The site studied here on the mRNA interferase YafQ posed a problem of mixed chemistry. Aliphatic and aromatic side chains, mostly on helices, lay alongside lysine, arginine and histidine, so a binder had to cover a greasy surface while accommodating charged and polar neighbors.

Target sequence: MKKISVSNQCKRDIRSHYLQLITPEWAEVLHTLCQGLPLPERYRDYALSGDLQGLRDCHVKPDLVLLYRRGEKAIELVRLGSHSELGIG

Starting minibinder, 67 residues: NEEKKKKVKIGGIEIEASPDKLEIEVTEVPTRDEAVEAILYMMEVISQLKNGKVEMKLPKEVEALLQ

This is the structural model for those sequences.
């Protein structure tokens, strides 16, 4: 099992989106990632490239995106928000 | 069986954790601070849940507010 590490900005993102995180999909995403397992297709998990190389993008909800990194010992939560909030589409 | 259950209540959110199960029950709409505290605790428990299940119980009125 991997630990969860949360960036300061992502803590602020969590506060902004708290009502969408007391949900089965948030719990499933985190549990699956901590187990080192691939996310189900519905979460549309992708590796990012370019300036965001090393990060992954998954859709907790259709317009609630988690940007995260798979560290050696931790899942690192970097950002959480809508596509427009994160400037990704 | 060794059952080491831990139960935490943060406002209207009850979180029950054991080595093989995380159960979250929301009985009242939480304040933002309560929800954030519960979310962070939930995430910590999830990172330690080996072969367990995660289960949530949300009344319809709460579910509608949480979208």
């Amino acid at each position: 099992m991997k630990k969860i590490s949360v960036s300061n900005q992502c803590k602020r993102d969590i506060r902004s989106h708290y009502l969408q995180l007391i949900t089965p999909e948030w719990a499933e995403v985190l549990h699956t990632l901590c187990q080192g397992l691939p996310l189900p297709e519905r979460y549309r998990d992708y590796a990012l490239s370019g300036d965001l190389q090393g990060l992954r993008d998954c859709h907790v909800k259709p317009d609630l995106v988690l940007l995260y990194r798979r560290g050696e010992k931790a899942i690192e939560l970097v950002r959480l928000g809508s596509h427009s909030e994160l400037g990704i589409g | 069986n060794e059952e080491k259950k831990k139960k935490v209540k943060i406002g209207g959110i009850e979180i029950e954790a054991s080595p093989d199960k995380l159960e979250i029950e929301v009985t009242e709409v939480p304040t933002r601070d309560e929800a954030v505290e519960a979310i962070l605790y939930m995430m910590e428990v999830i990172s330690q849940l080996k072969n367990g299940k995660v289960e949530m119980k949300l009344p319809k009125e709460v579910e509608a507010l949480l979208q």

All structures and effects on binding came from calculation, and none was measured. Each round modified the parent sequence, meaning the best design up to that point, and was compared with it. Below, YafQ residues are marked as the target's, and all others belong to the binder.

## Round 1: R32E, I46W, L49H, G52L

On the binder's first helix, R32 lay against target R15 and Y18, and I46 against target A27, L30 and H31. In the following loop, L49 made a backbone hydrogen bond to target H31, which G52 grazed. Computed binding fell sharply. E32 gained a salt bridge to target R15 and L52 took over the hydrogen bond, but W46 left target H31 and H49 scarcely reached it. Disturbed packing probably outweighed the better charge pairing.

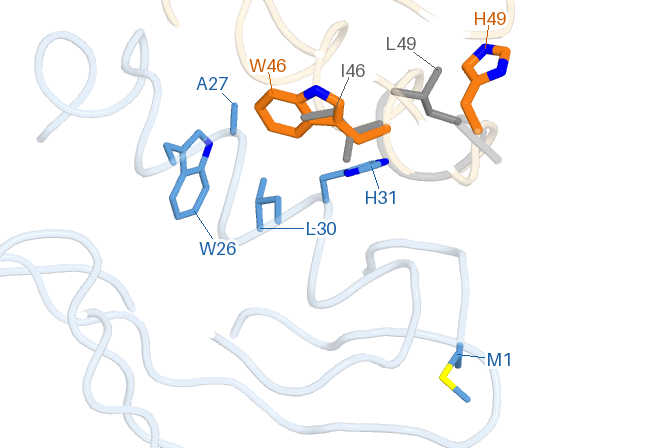
I46W and L49H, with old side chains gray, new ones orange, and target M1, W26, A27, L30 and H31 blue. The close-ups each come from a single predicted structure, whose polar contacts are dashed; the description keeps to bonds found in a majority of the models.

## Round 2: L40F, M43I, K50T, V54L

Helix residue M43 touched target I4, I14, W26 and L30, whereas L40, K50 and V54 had marginal contact at most. The ranking was essentially unchanged, and the parent sequence stayed. I43 kept only target I4, while F40 reached target K11 and I14, and L54 met target A27 and E28. Gains and losses may have canceled.

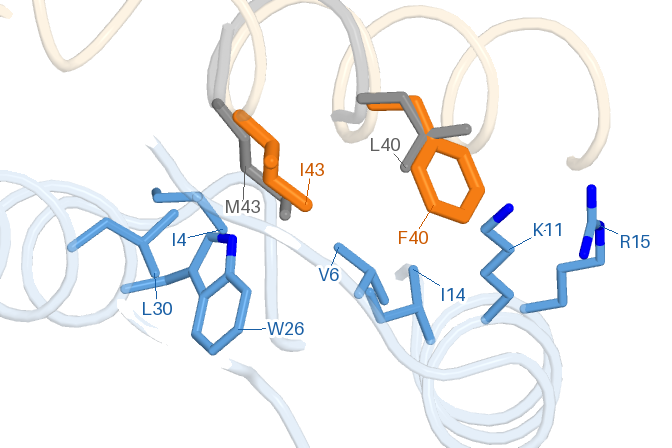
M43I and L40F near target I4, K11, I14, W26 and L30.

## Round 3: D20K, M56F

M56, on the fourth strand, covered target I22, T23 and P24; loop residue D20 had no lasting contact. The calculation favored the pair, and both were carried forward. F56 kept those contacts and added target A27, while K20 remained unengaged. A broad, rigid ring plausibly suited this nonpolar patch, although the substitutions were not tested separately.

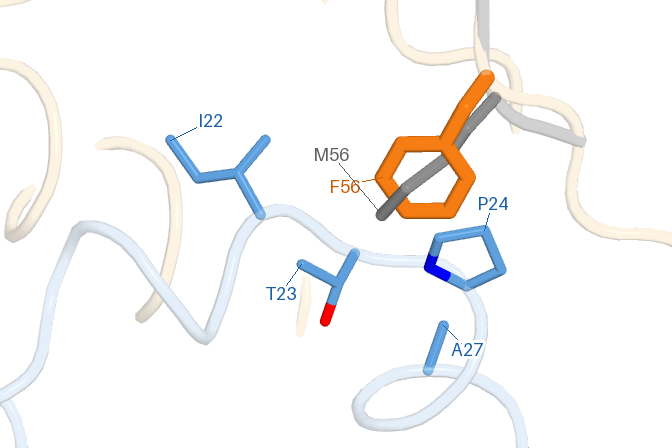
M56F with target I22, T23, P24 and A27.

## Round 4: D33E, V54I

Helix residue D33 formed a salt bridge with target R15, and strand residue V54 rested on target A27. Computed binding went up, and both substitutions entered the parent sequence. E33 preserved the bridge, I54 also reached target H31, and R32 gained a hydrogen bond to the backbone of target R15. Each substitution added one carbon without changing chemical character, so extra reach may have helped at either site.

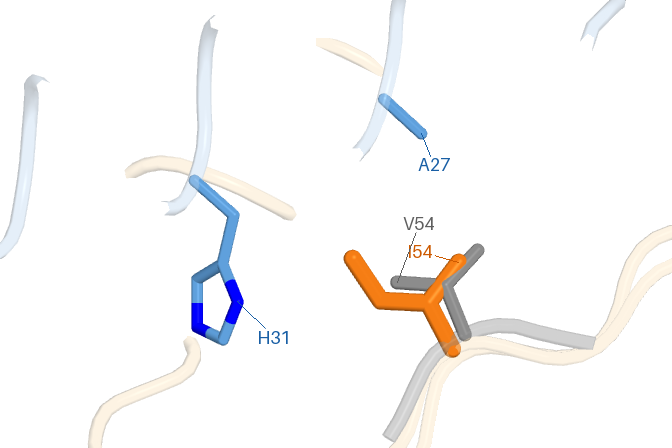
V54I beside target A27 and H31.

## Round 5: Q48N, F56G

Q48, at the end of the first helix, brushed target M1, while F56 spanned target I22, T23, P24 and A27. This variant ranked far worse. N48 hydrogen-bonded to target K3, but G56 retained only a faint contact with target P24. Removing the ring that covered this patch was the likelier cause.

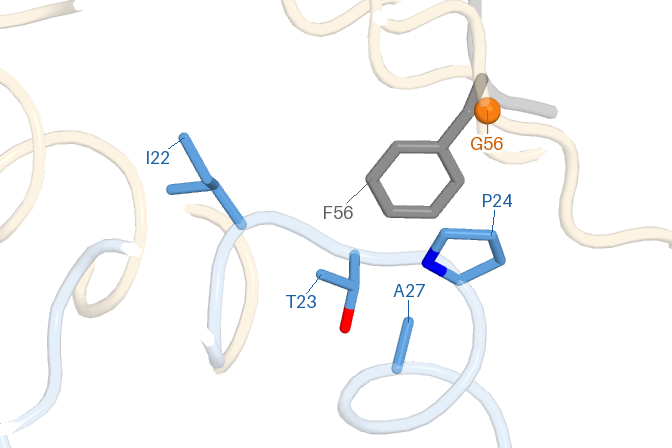
F56G with target I22, T23, P24 and A27.

## Round 6: V36Q, I39V, N51L, L66Y

In the first helix, V36 touched target R15, and I39 nestled among target I14, Y18, L21 and I22. N51 and L66 made only glancing contacts. The set was strongly disfavored by the calculation. Although L51 and Y66 gained contacts, V39 lost target I14 and Y18, and L49 released target H31. The additions apparently could not replace the lost packing.

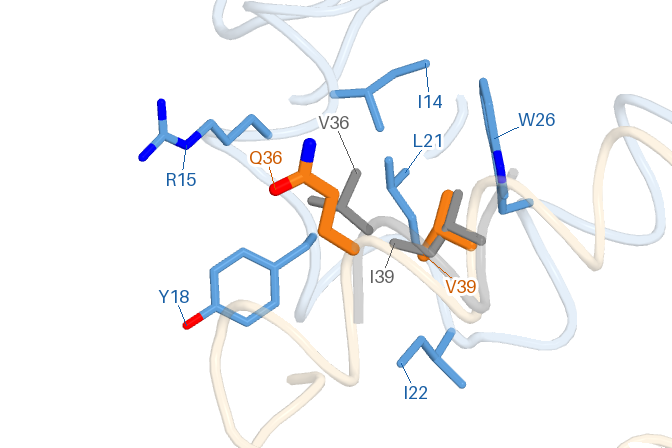
I39V and V36Q among target I14, R15, Y18, L21 and I22.

## Round 7: M43W, K50Y

M43 sat among target I4, I14, W26 and L30. Loop residue K50 touched target M1 and made a backbone hydrogen bond to target H31. These substitutions were expected to hurt greatly. No reliable binding arrangement emerged, so contacts could not explain the result, though tryptophan may have been too bulky for the space that flexible methionine filled.

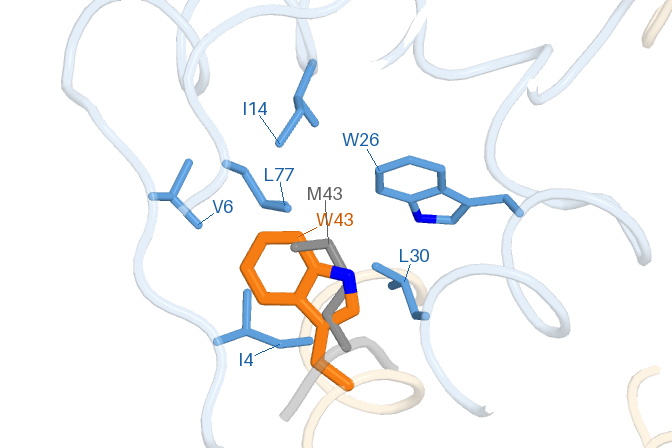
M43W with target I4, V6, I14, W26, L30 and L77.

## Round 8: R32T, I39W, Q48S, F56V

R32 hydrogen-bonded to the backbone of target R15, I39 and F56 both bordered target I22, and Q48 skimmed target M1. Computed binding dropped steeply. W39 reached target W26, L30 and L77 but gave up target Y18 and I22. T32 lacked the hydrogen bond, and V56 covered only target T23 and P24. The large indole may have displaced neighboring packing, but any of these losses could have contributed.

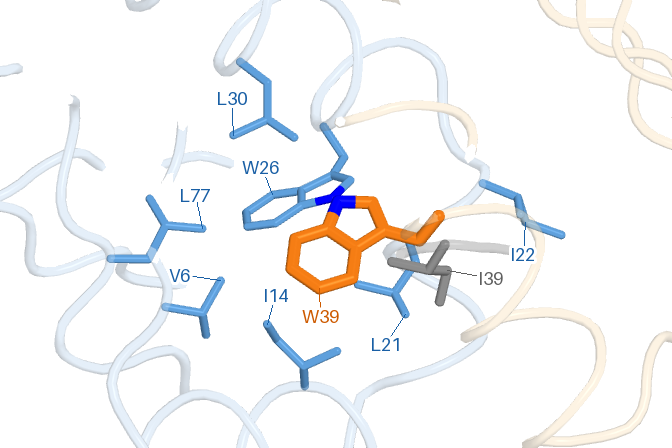
I39W among target I14, L21, I22, W26, L30 and L77.

## Round 9: E3N, L40Y, S47E, P59S

On the first helix, L40 grazed target I14 and S47 touched target I4; loop residues E3 and P59 had no steady partners. The variant ranked better and became the parent sequence. Y40 settled on target I14, which M43 no longer touched. E47 lay along target K3 and I4 and hydrogen-bonded to the latter's backbone. Since N3 and S59 stayed unengaged, the longer helix side chains were the more plausible contributors.

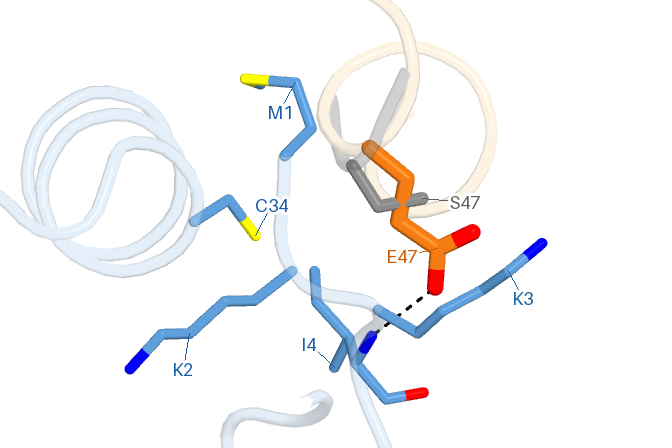
S47E near target M1, K2, K3, I4 and C34.

## Round 10: M43I, K50V, F56S, L66D

M43 contacted target I4 and L30, K50 met target M1, and F56 covered the patch around target P24. L66, on the second helix, touched target L19. The calculation heavily disfavored this combination. I43 kept its partners and V50 moved to target C34 and Q35, but S56 and D66 lost contact. Because M43I had been tolerated in round 2, the polar replacements were the stronger suspects.

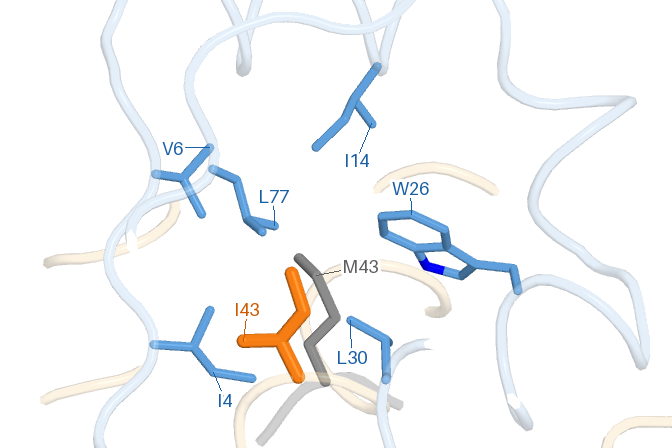
M43I with target I4, V6, I14, W26, L30 and L77.

## Round 11: V36A, Q67R

V36 leaned on target R15, and terminal Q67 lightly touched target Q20 and K61. Computed binding went down. A36 hardly reached target R15, and R67 found no stable partner. Arginine has a nonpolar stem beneath its charged tip, and alanine was probably too short to pack against it.

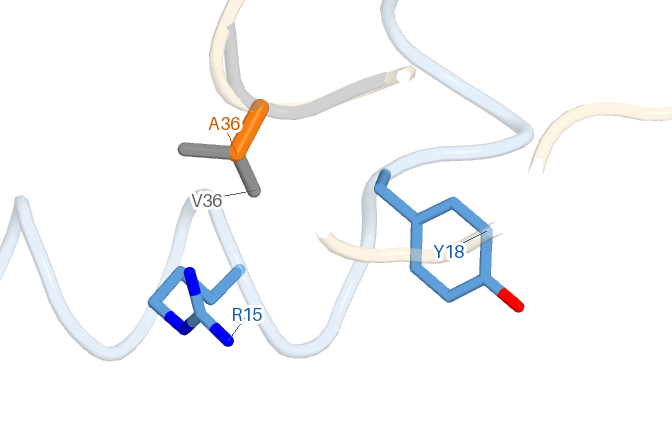
V36A beside target R15 and Y18.

## Round 12: I24V, R32Q, I46V, L49V

Strand residue I24 brushed target I22, R32 engaged target R15 and Y18, and I46 and L49 both pressed on target H31. The result ranked far below the parent sequence. Q32 and V49 preserved their hydrogen bonds, but V46 lost target A27, and E47 came away from target I4. Shorter side chains may have reseated the helix, though the contacts only partly explained so large a drop.

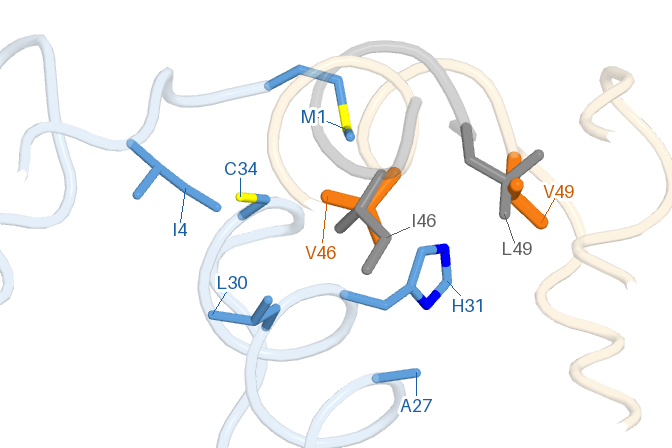
I46V and L49V near target I4, A27, L30 and H31.

## Round 13: V36W, I54Q

V36 lay against target R15, and I54 against target A27 and H31. Together the substitutions were expected to hurt severely. The binder could not be placed with confidence, leaving its contacts unknown. Crowding by tryptophan and the cost of burying a polar amide were both possible reasons.

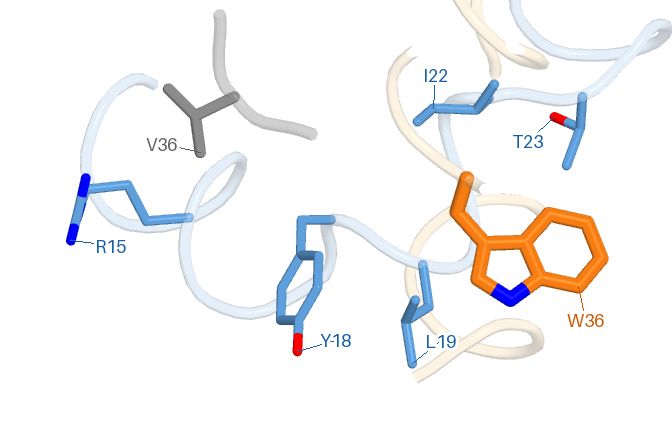
V36W, with the variant overlaid on the parent's pose, near target R15, Y18, L19 and I22.

## Round 14: I46Y, I54W

Both isoleucines touched target A27 and H31, one from the helix and one from the strand. Computed binding went far down. The modeled complex was too uncertain to interpret, but two large aromatic rings may not have fitted over the same short stretch of target helix.

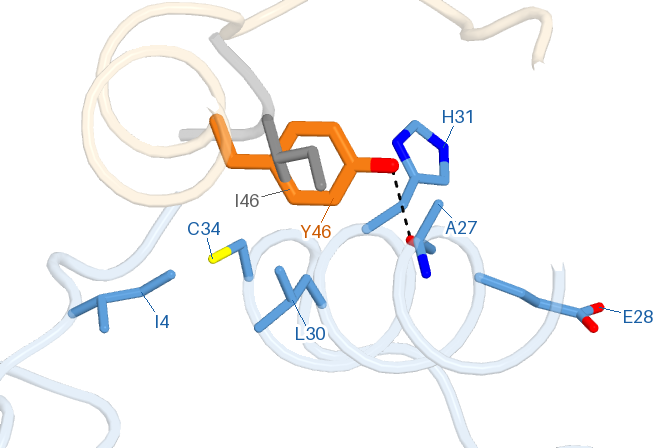
I46Y with target A27, E28, L30, H31 and C34.

## Round 15: A35F, L49H, G52H, F56H

Helix residue A35 touched target Y18, L49 held target H31 with G52 nearby, and F56 lay over target I22, T23, P24 and A27. This design ranked much worse. F35 added target L19 and I22, but H49 and H52 only grazed target H31. H56 hydrogen-bonded to the backbone of target T23 while losing target A27. Histidine seemed a poor replacement for nonpolar packing at 49, at 56 or at both.

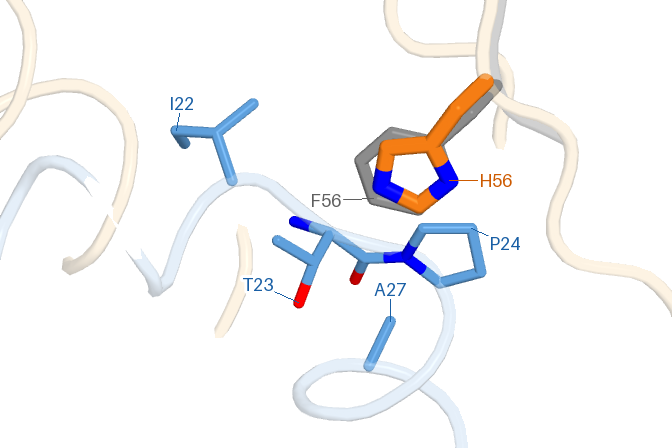
F56H beside target I22, T23, P24 and A27.

## Round 16: I39A, L49A

I39 filled the space among target I14, Y18, L21 and I22, while L49 both packed against and hydrogen-bonded to target H31. The pair was strongly disfavored by the calculation. A39 reached only target L21, and A49 kept the backbone hydrogen bond without the packing. Lost nonpolar burial was the likely cost, perhaps compounded by E47 losing its bond to target I4.

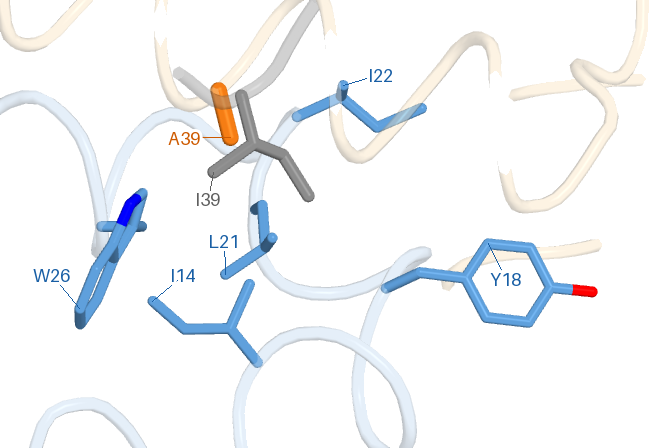
I39A among target I14, Y18, L21, I22 and W26.

## Round 17: R32V, A35K, M43G, L66W

R32 and A35 shared target Y18, M43 touched target I4 and L30, and L66 met target L19. A large fall in computed binding followed. With no trustworthy placement, the cause remained open, although glycine would be expected both to remove packing and to destabilize the helix.

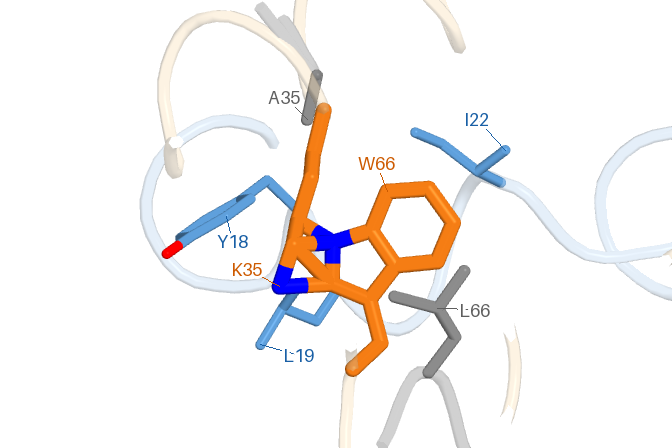
L66W and A35K, with the variant overlaid on the parent's pose, near target Y18, L19 and I22.

## Round 18: E33W, L49Y

E33 paired its charge with target R15, and L49 held the loop against target H31. The variant ranked far worse. W33 had no persistent contact, and Y49 merely skimmed target M1 and H31. Losing the salt bridge, the loop's hydrogen bond and packing, or both probably accounted for the decline.

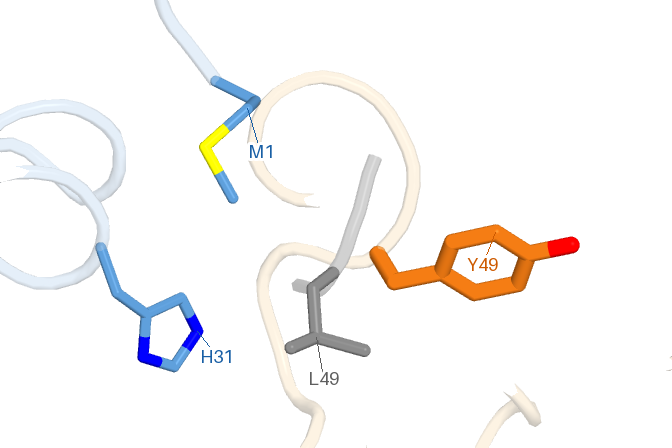
L49Y with target M1 and H31.

## Round 19: M43S, E47D

M43 rested on target I4 and L30, while E47 lay along target K3 and bonded to the backbone of target I4. These changes were expected to hurt. S43 lost target L30, and D47 traded the backbone bond for a salt bridge with target K3. As in round 1, a new charge pair apparently failed to offset the other losses.

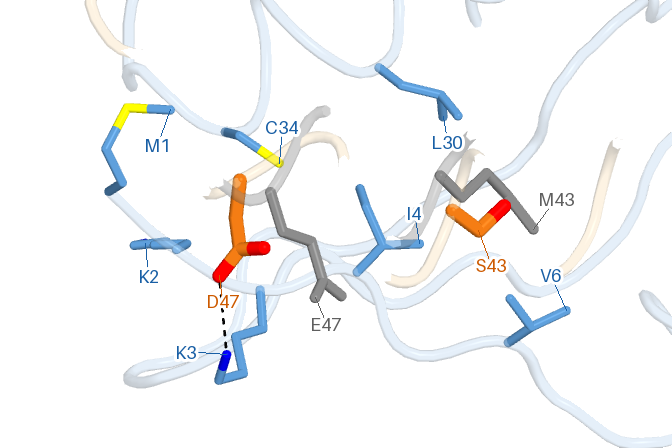
E47D and M43S near target K3, I4, V6 and L30.

## What the predictions favored

The best design came from round 9 and ranked far better than the start, with a confidently predicted interface. It carried E3N, D20K, D33E, L40Y, S47E, V54I, M56F and P59S.

Final sequence: NENKKKKVKIGGIEIEASPKKLEIEVTEVPTREEAVEAIYYMMEVIEQLKNGKIEFKLSKEVEALLQ

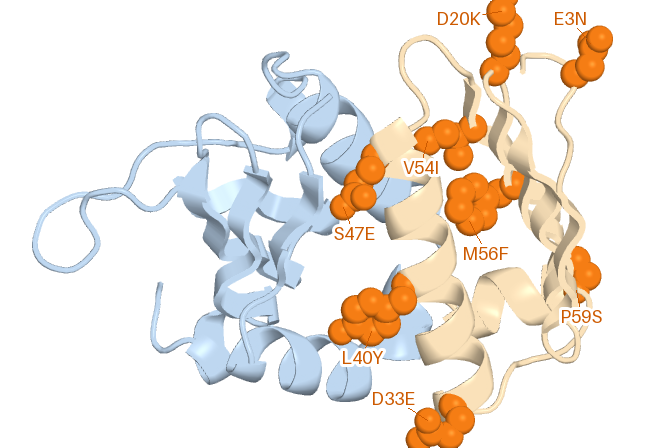
The final complex, with the target pale blue, the binder pale orange, and side chains that differ from the start as orange spheres.

The predictions favored a nonpolar helix face built from medium-sized side chains: I39 among target I14, Y18, L21 and I22, M43 against target I4 and L30, and I46 against target A27, L30 and H31. Beside these, they favored leucine at 49 and isoleucine at 54 around target H31, valine at 36 against target R15, and phenylalanine at 56 over the patch around target P24. Y40 and L66 extended the cover to target I14 and L19, respectively.

Toward the ends of the helix, the preferred designs used glutamates, one at 33 to pair with target R15 and one at 47 to reach the backbone of target I4.

Because substitutions always came in groups, these preferences remained inferences. The patterns to avoid, by the calculation, were large aromatics at 36, 39, 43, 46, 49 or 54, shortened side chains at 36, 39, 46 or 49, and small or polar residues at 56. Predicted binding improved when a design largely kept its existing packing and modestly extended its reach.